# Designing a nanobody against a reactive intermediate/imine deaminase

The target is a reactive intermediate/imine deaminase from unclassified Betaproteobacteria.

Target sequence: MIPVDPHTGERLHGTLTSEAHVIFGNLKLLLEAAGSSLDRLVQVHALIYDSIEYDVLNRVYRQYVANGPPARTVWSAQIEAGFKVQLDVIAAA

Starting nanobody, numbered sequentially along the chain: EVQLVESGGGLVQPGGSLRLSCAASDYTSRFSFTGWYRQAPGKGREFVAAIEKDGSIDYADSVKGRFTISRDNSKNTVYLQMNSLRAEDTAVYYCAALDYSPGSRIYWGQGTQVTVSS

Folding the sequences together gives this model.
Amino acid sequence: MIPVDPHTGERLHGTLTSEAHVIFGNLKLLLEAAGSSLDRLVQVHALIYDSIEYDVLNRVYRQYVANGPPARTVWSAQIEAGFKVQLDVIAAA
Amino acid sequence: EVQLVESGGGLVQPGGSLRLSCAASDYTSRFSFTGWYRQAPGKGREFVAAIEKDGSIDYADSVKGRFTISRDNSKNTVYLQMNSLRAEDTAVYYCAALDYSPGSRIYWGQGTQVTVSS
């Protein structure tokens, strides 16, 4: 999942913080449509553009994933279109 | 439905200042993220500044030290003070709010034009 407006598909570049907020909002919408929620996450794979921003990711992550956190892997890599963060998740139904 | 209304755009000389306002019609306390994006001609929409629900403030590197975001919760209004404006700041500025409610979405204002021209 990359930071796009879920209604228009517009790509929303920014700081890692702003991109992460957009992504979590999108994940919430997607999971709710499937009868799930952010509280039912089992696994999270995170890509960040620079490992120096790991603590920035964690600050935003904690706002959305507070109870019973999933298994999480964080990788540093160049992300498509120059985004600063990408999340892919697995959730229980 | 939440409505966001921007104001304060206009034509200004390089080095000048403008203050943008974004008034929300309702319930700003539920937004996880309230702030500003901008879109220059021929470019995608890019982040400028935001206030998170916890009061944390975030700025794009290109505006740090020149722009200041603030919020008046009693008026459901977010402000962007733009100082030391440059030609590259020319864009349509959009207020944005990210809603955590079930069925979450991004709310956008109509946009207000900021033009920096000598």

All structures and effects on binding here are computed, not measured, and reflect how a prediction model judges the interface.

## The CDR loops along the target's helices

Q: Binder S32 and Y100 both hydrogen-bond to target Y64. Y100 also packs against it and makes a backbone hydrogen bond to target K28, while binder S104 grazes that lysine's helix. What do S32I, Y100R and S104E do?

A: They bring a large predicted loss. I32 rests on target H21 and E104 on target G25, but both bonds to Y64 disappear. R100 only brushes K28, whose like charge may repel it.

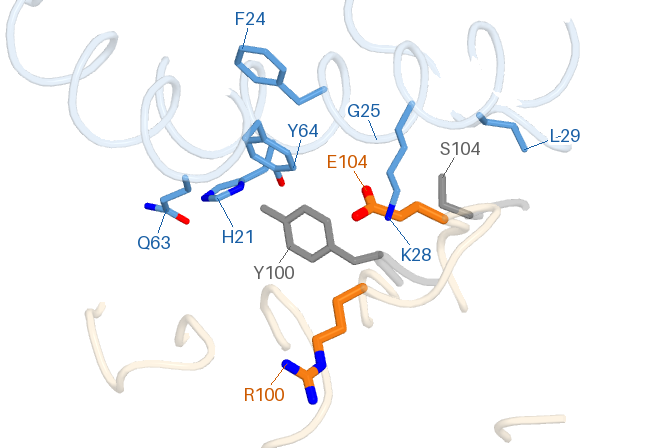
S104E and Y100R near target G25, K28 and Y64, with old side chains gray, new ones orange and target residues blue. Throughout, dashed lines are the polar contacts of just the one model drawn; only those that persist from model to model count as bonds in the text.

Q: In CDR2, binder E52 forms a salt bridge with target R59 and hydrogen bonds with target H21 and Q63. In CDR3, the backbone of binder G103 bonds to target E32. How do E52K and G103L fare?

A: The variant scores far below the reference, the best design so far, and has no reliable binding pose. A lysine facing R59 plausibly turns attraction into repulsion.

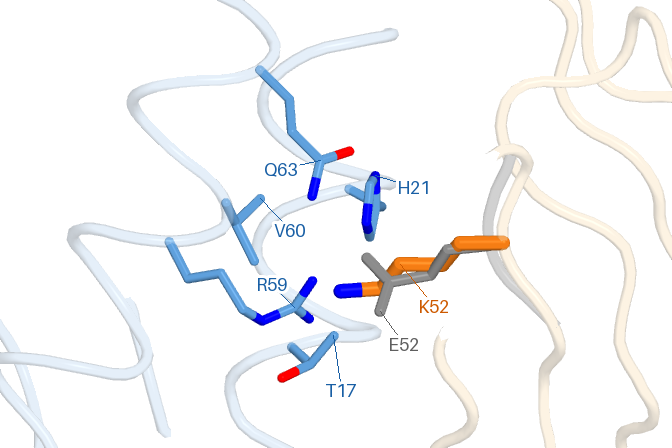
E52K overlaid on the reference pose, with target H21, R59 and Q63.

Q: What if S32R, E52A and Y100R replace the binder's two links to target Y64 and its salt bridge to target R59?

A: Predicted affinity is much lower, and the model cannot place the binder with confidence. Alanine has none of glutamate's polar bonding ability, and the arginines add positive charge near an already basic patch.

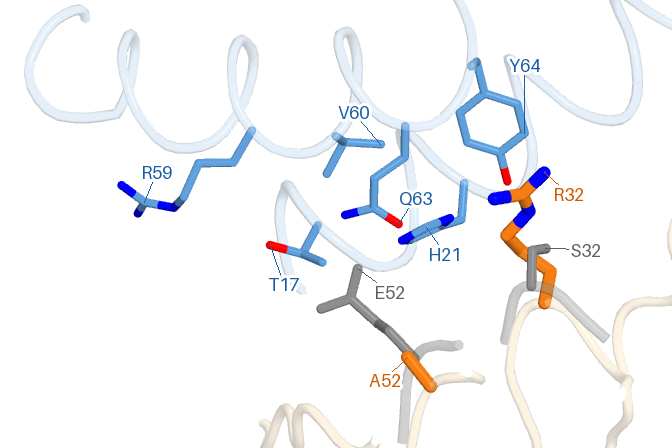
E52A and S32R with target H21, R59, Q63 and Y64.

Q: Binder E52 bridges to target R59, S101 bonds through its backbone to target K28, and S104 lies loosely nearby. What follows from E52V, S101P and S104N?

A: The replacements are predicted to destabilize the complex. V52 keeps only packing on target H21, P101 leans on K28, and N104 on target L29. CDR3 loses its backbone bonds to target K28 and E32, perhaps because proline reshapes the loop.

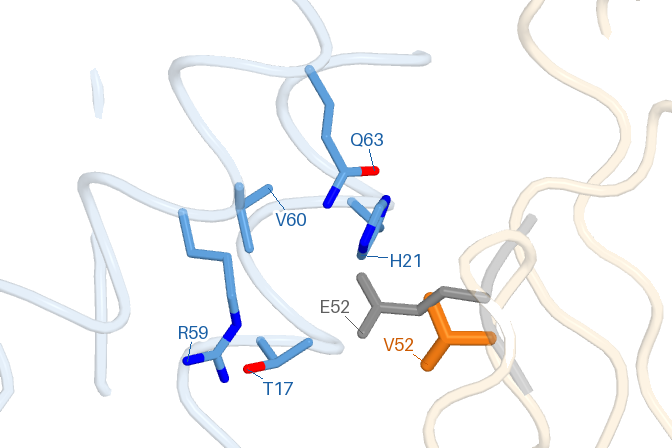
E52V with target H21, R59 and Q63.

## Around target T15, H21 and K28

Q: Binder D58 in CDR2 hydrogen-bonds to target T15 and packs on target T15 and T17. Binder Y100 engages target K28 and Y64, and P102 skims target K28 and E32. Where do D58S, Y100Q and P102F lead?

A: The result is a poorer predicted binder. Q100 preserves the tyrosine's contacts, but neither S58 nor F102 holds a lasting one, and binder G103 lets go of E32. Serine may be too short to stand in for aspartate.

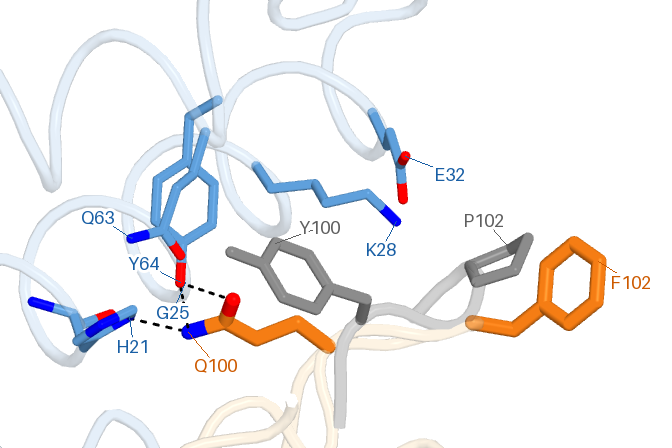
Y100Q and P102F with target K28, E32 and Y64.

Q: In CDR1, binder S32 bonds to target Y64, and F33 lies against target S18 and H21. What is the effect of S32K with F33E?

A: The predicted loss is large, and no dependable pose emerges. Burying a charge where an aromatic ring covered the helix is probably costly, though the lysine may share the blame.

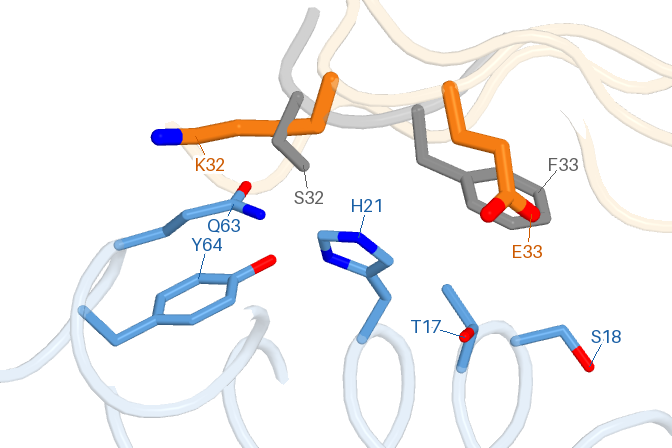
F33E and S32K with target S18, H21 and Y64.

Q: Binder F33 covers target S18 and H21, while D58 holds target T15 and T17. How does the pair F33Y and D58Q compare?

A: It scores below the reference. Y33 packs as before, but Q58 touches only T17, so the missing T15 bond may matter. Binder Y100 gains contacts with target H21 and G25, while binder G103 loses its bond to target E32.

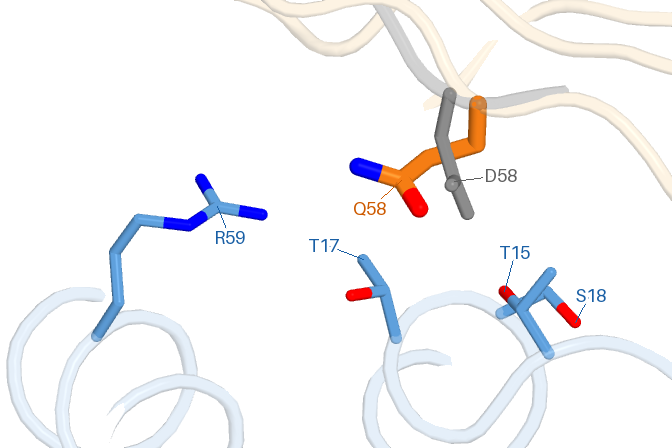
D58Q with target T15 and T17.

Q: E52D shortens the binder acid facing target R59, and D58L replaces the one bonded to target T15. What happens?

A: Predicted affinity falls sharply, leaving the pose uncertain. Leucine's side chain cannot hydrogen-bond, and aspartate has less reach than glutamate, so both CDR2 attachments may suffer.

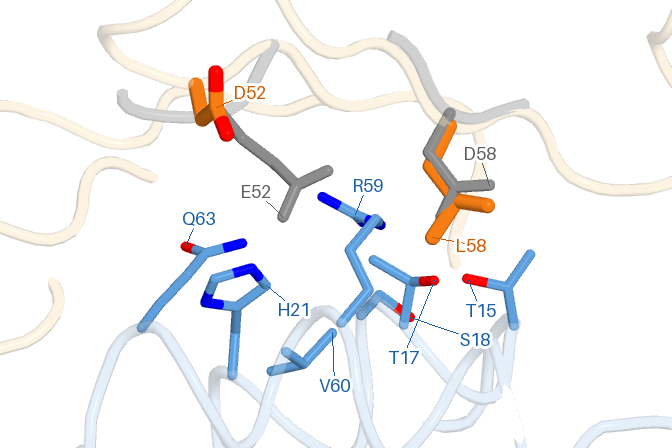
E52D and D58L overlaid on the reference pose, with target T15, T17, H21 and R59.

## The target helix from H21 to E32

Q: Binder G103 bonds through its backbone to target E32, and S104 lightly touches target G25, K28, L29 and E32. What comes of G103D and S104Y?

A: Predicted binding is essentially unchanged, and the reference stays. D103 makes no persistent contact, while Y104 packs on G25 and L29. The new packing may offset the lost bond, or neither may count for much.

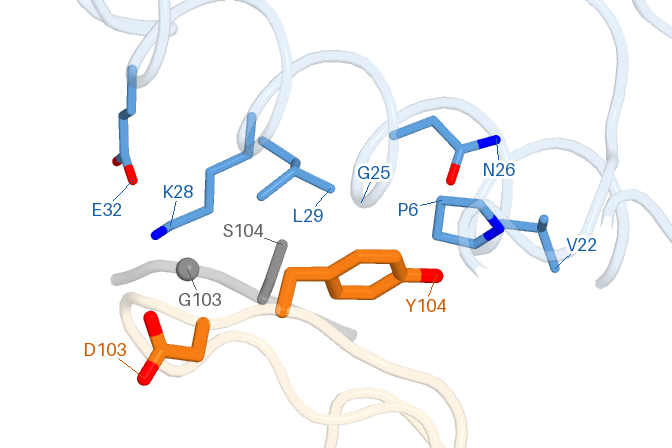
S104Y and G103D with target G25, L29 and E32.

Q: Binder L98 packs on target H21, S101 bonds to target K28, and S104 sits loosely by target L29. What about L98V, S101H and S104R?

A: This is a much poorer predicted binder. All three new residues merely graze those partners, and binder I106 comes away from target D5. Valine may be too short to fill leucine's space.

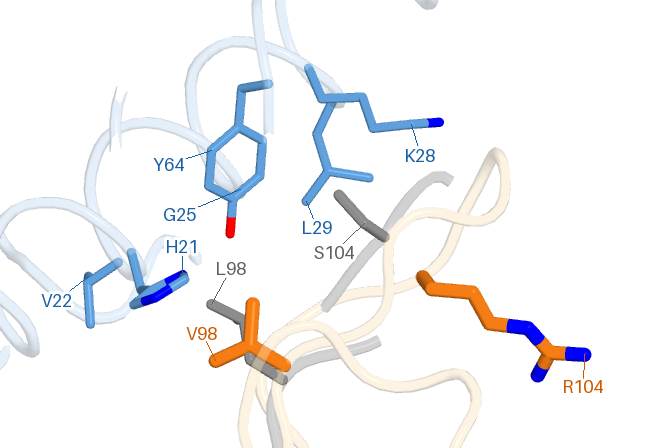
S104R and L98V with target H21, K28 and L29.

Q: Binder F33 and L98 both press on target H21. How does the complex respond to F33Y and L98G?

A: It is predicted to be strongly destabilized, with no trustworthy pose. Y33 kept its packing in an earlier step, so suspicion falls on glycine, which removes a hydrophobic side chain and loosens CDR3.

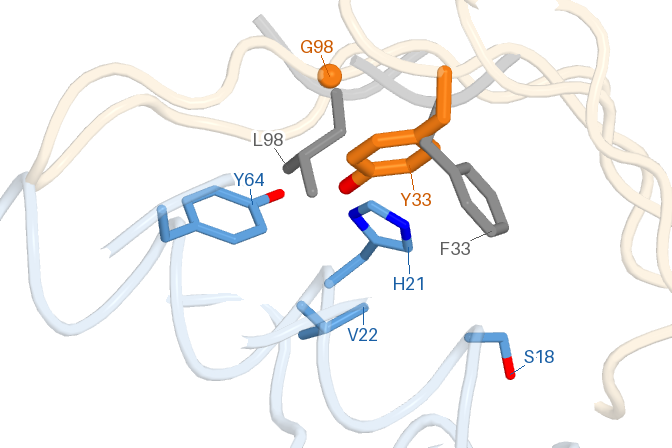
F33Y and L98G overlaid on the reference pose, with target S18 and H21.

Q: Binder E52 pairs with target R59, and the G103 backbone with target E32. What do E52R and G103R give?

A: They score far below the reference, and the binder's placement is unresolved. R103 could in principle pair with E32, but R52 would face another arginine, a likely repulsion.

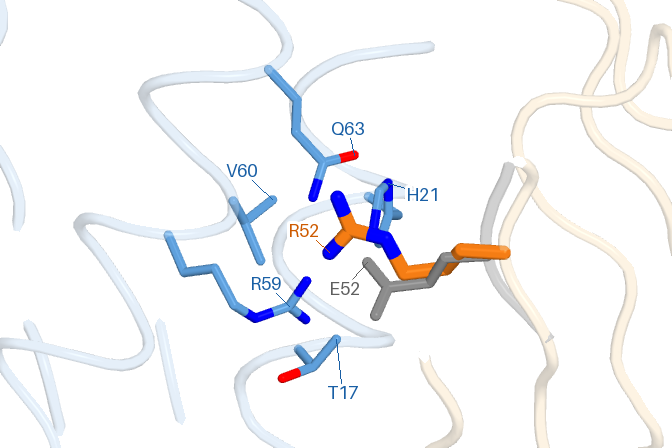
E52R overlaid on the reference pose, with target H21, R59 and Q63.

## Near target Y64, R59 and P6

Q: Binder S32 hydrogen-bonds to target Y64, and S56 in CDR2 just reaches target R59. What does adding a methyl group to each, through S32T and S56T, do?

A: It yields a predicted gain, and this design becomes the reference. T32 trades the Y64 bond for packing on target H21, while T56 stays peripheral. Binder R45 loses its salt bridge to target E10. A snugger fit at H21 could help, although I32 also packed there in a losing combination.

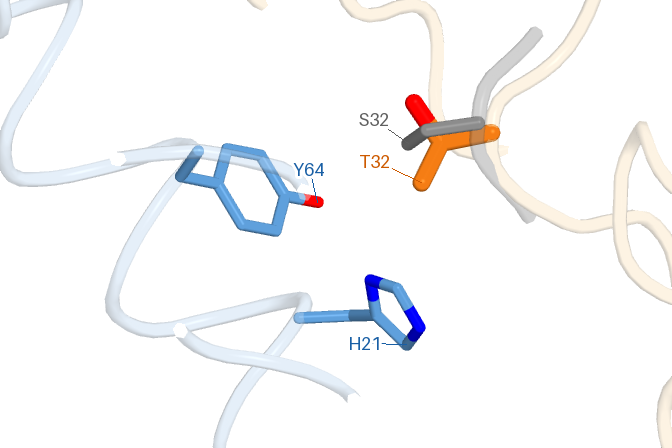
S32T with target H21 and Y64.

Q: Binder T32 now rests on target H21, R105 has no stable partner, and I106 packs on target D5 and V22. How do T32P, R105S and I106L fare?

A: Predicted affinity is higher, so all three carry forward. P32 only brushes target H21, Q63 and Y64, but S105 packs on target L29 and L106 on target P6. Binder S104 swaps a bond to target G25 for one to target K28. CDR3 may sit better, and proline may stiffen CDR1.

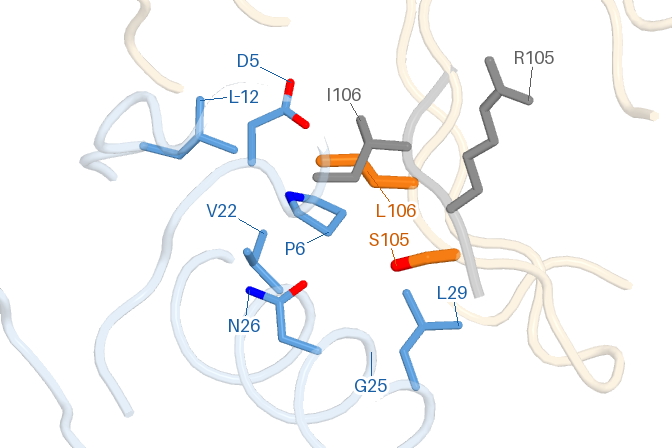
I106L and R105S with target D5, P6, V22 and L29.

Q: Binder E52 still links target H21, R59 and Q63, and L106 lies on target P6. What follows from E52D and L106K?

A: A large predicted loss follows. D52 keeps the R59 salt bridge and the Q63 bond but loses H21, and K106 leaves P6, barely reaching target V22. Charge alone may not suffice at 52, and lysine probably suits this nonpolar spot poorly.

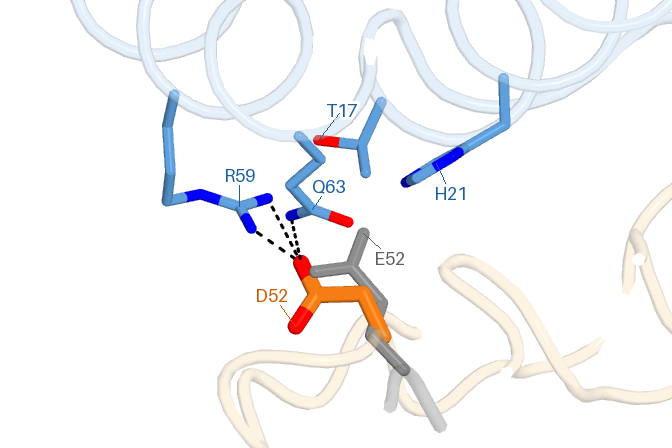
E52D with target H21, R59 and Q63.

Q: Binder D58 bonds to target T15, Y59 grazes it, and S105 packs on target L29. What is the effect of D58N, Y59L and S105L?

A: The variant scores far below the reference. N58 and L59 retain the old contacts, but L105 shifts to target G25, and binder S101, G103 and S104 lose their backbone bonds to target K28 and E32. The bulkier leucine may displace CDR3.

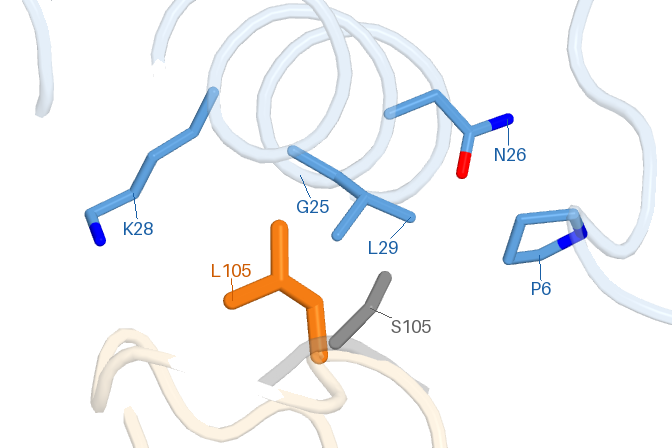
S105L with target G25, K28 and L29.

Q: Binder E52 joins target H21, R59 and Q63, while L98 packs on target H21 and G25. Where do E52N and L98F lead?

A: They make a far poorer predicted binder. Neutral N52 keeps only the H21 hydrogen bond. F98 adds contact with target V22, but binder Y100 slips off target K28 and L106 off target P6, suggesting that the ring crowds the loop.

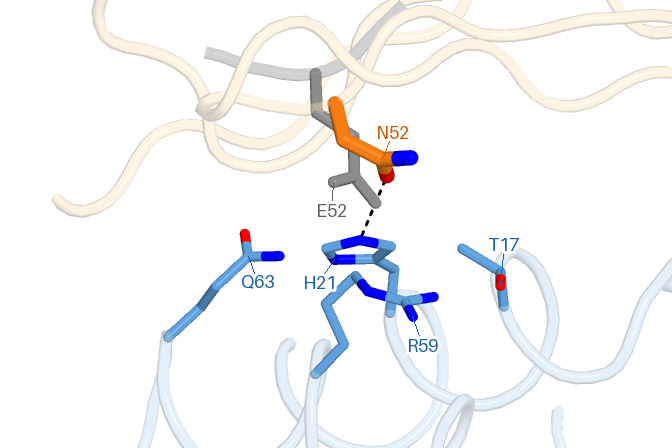
E52N with target H21, R59 and Q63.

Q: Binder I57 in CDR2 has no lasting target contact, and Y100 now packs on target K28, L38 and Y64. What do I57L and Y100L do?

A: They are predicted to stabilize the complex, and both are kept. L57 also stays clear of the target, while L100 packs on K28 and Y64. An aromatic ring appears unnecessary here, but the contacts do not explain the gain.

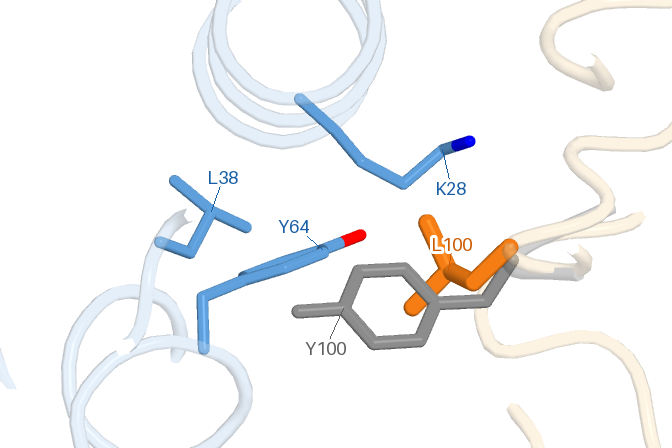
Y100L with target K28, L38 and Y64.

## What this target wants from a binder

The best design carries S32P, S56T, I57L, Y100L, R105S and I106L. It scores far above the start and has a confidently predicted interface.

Final sequence: EVQLVESGGGLVQPGGSLRLSCAASDYTSRFPFTGWYRQAPGKGREFVAAIEKDGTLDYADSVKGRFTISRDNSKNTVYLQMNSLRAEDTAVYYCAALDLSPGSSLYWGQGTQVTVSS

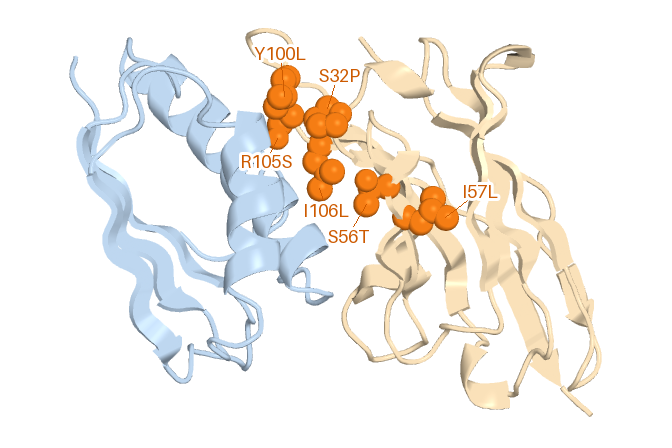
The final complex, with the target pale blue, the binder pale orange and side chains that differ from the start as orange spheres.

Every step combines replacements, so preferences at single positions are inferences. The predictions favor glutamate at binder 52, which has both the charge for target R59 and the reach for target H21 and Q63. They also favor binder D58 against target T15 and T17, and hydrophobic F33 and L98 around target H21. Every variant that alters one of these four scores lower.

In CDR3, the predictions favor leucine at binder 100 against target K28 and Y64, a small serine at 105 by target L29, and leucine at 106 on target P6. The loop's backbone bonds to target K28 and E32. Binder 32 can do without a hydrogen bond, with proline packing on Y64 in the final model. The framework positions Y37, R45, F47 and W108, never varied, engage the target loop from D5 to T15.

The predictions argue against positive charge at binder 32, 52, 100 or 106, an acid at 33, shrinking or enlarging L98, and bulk at 105.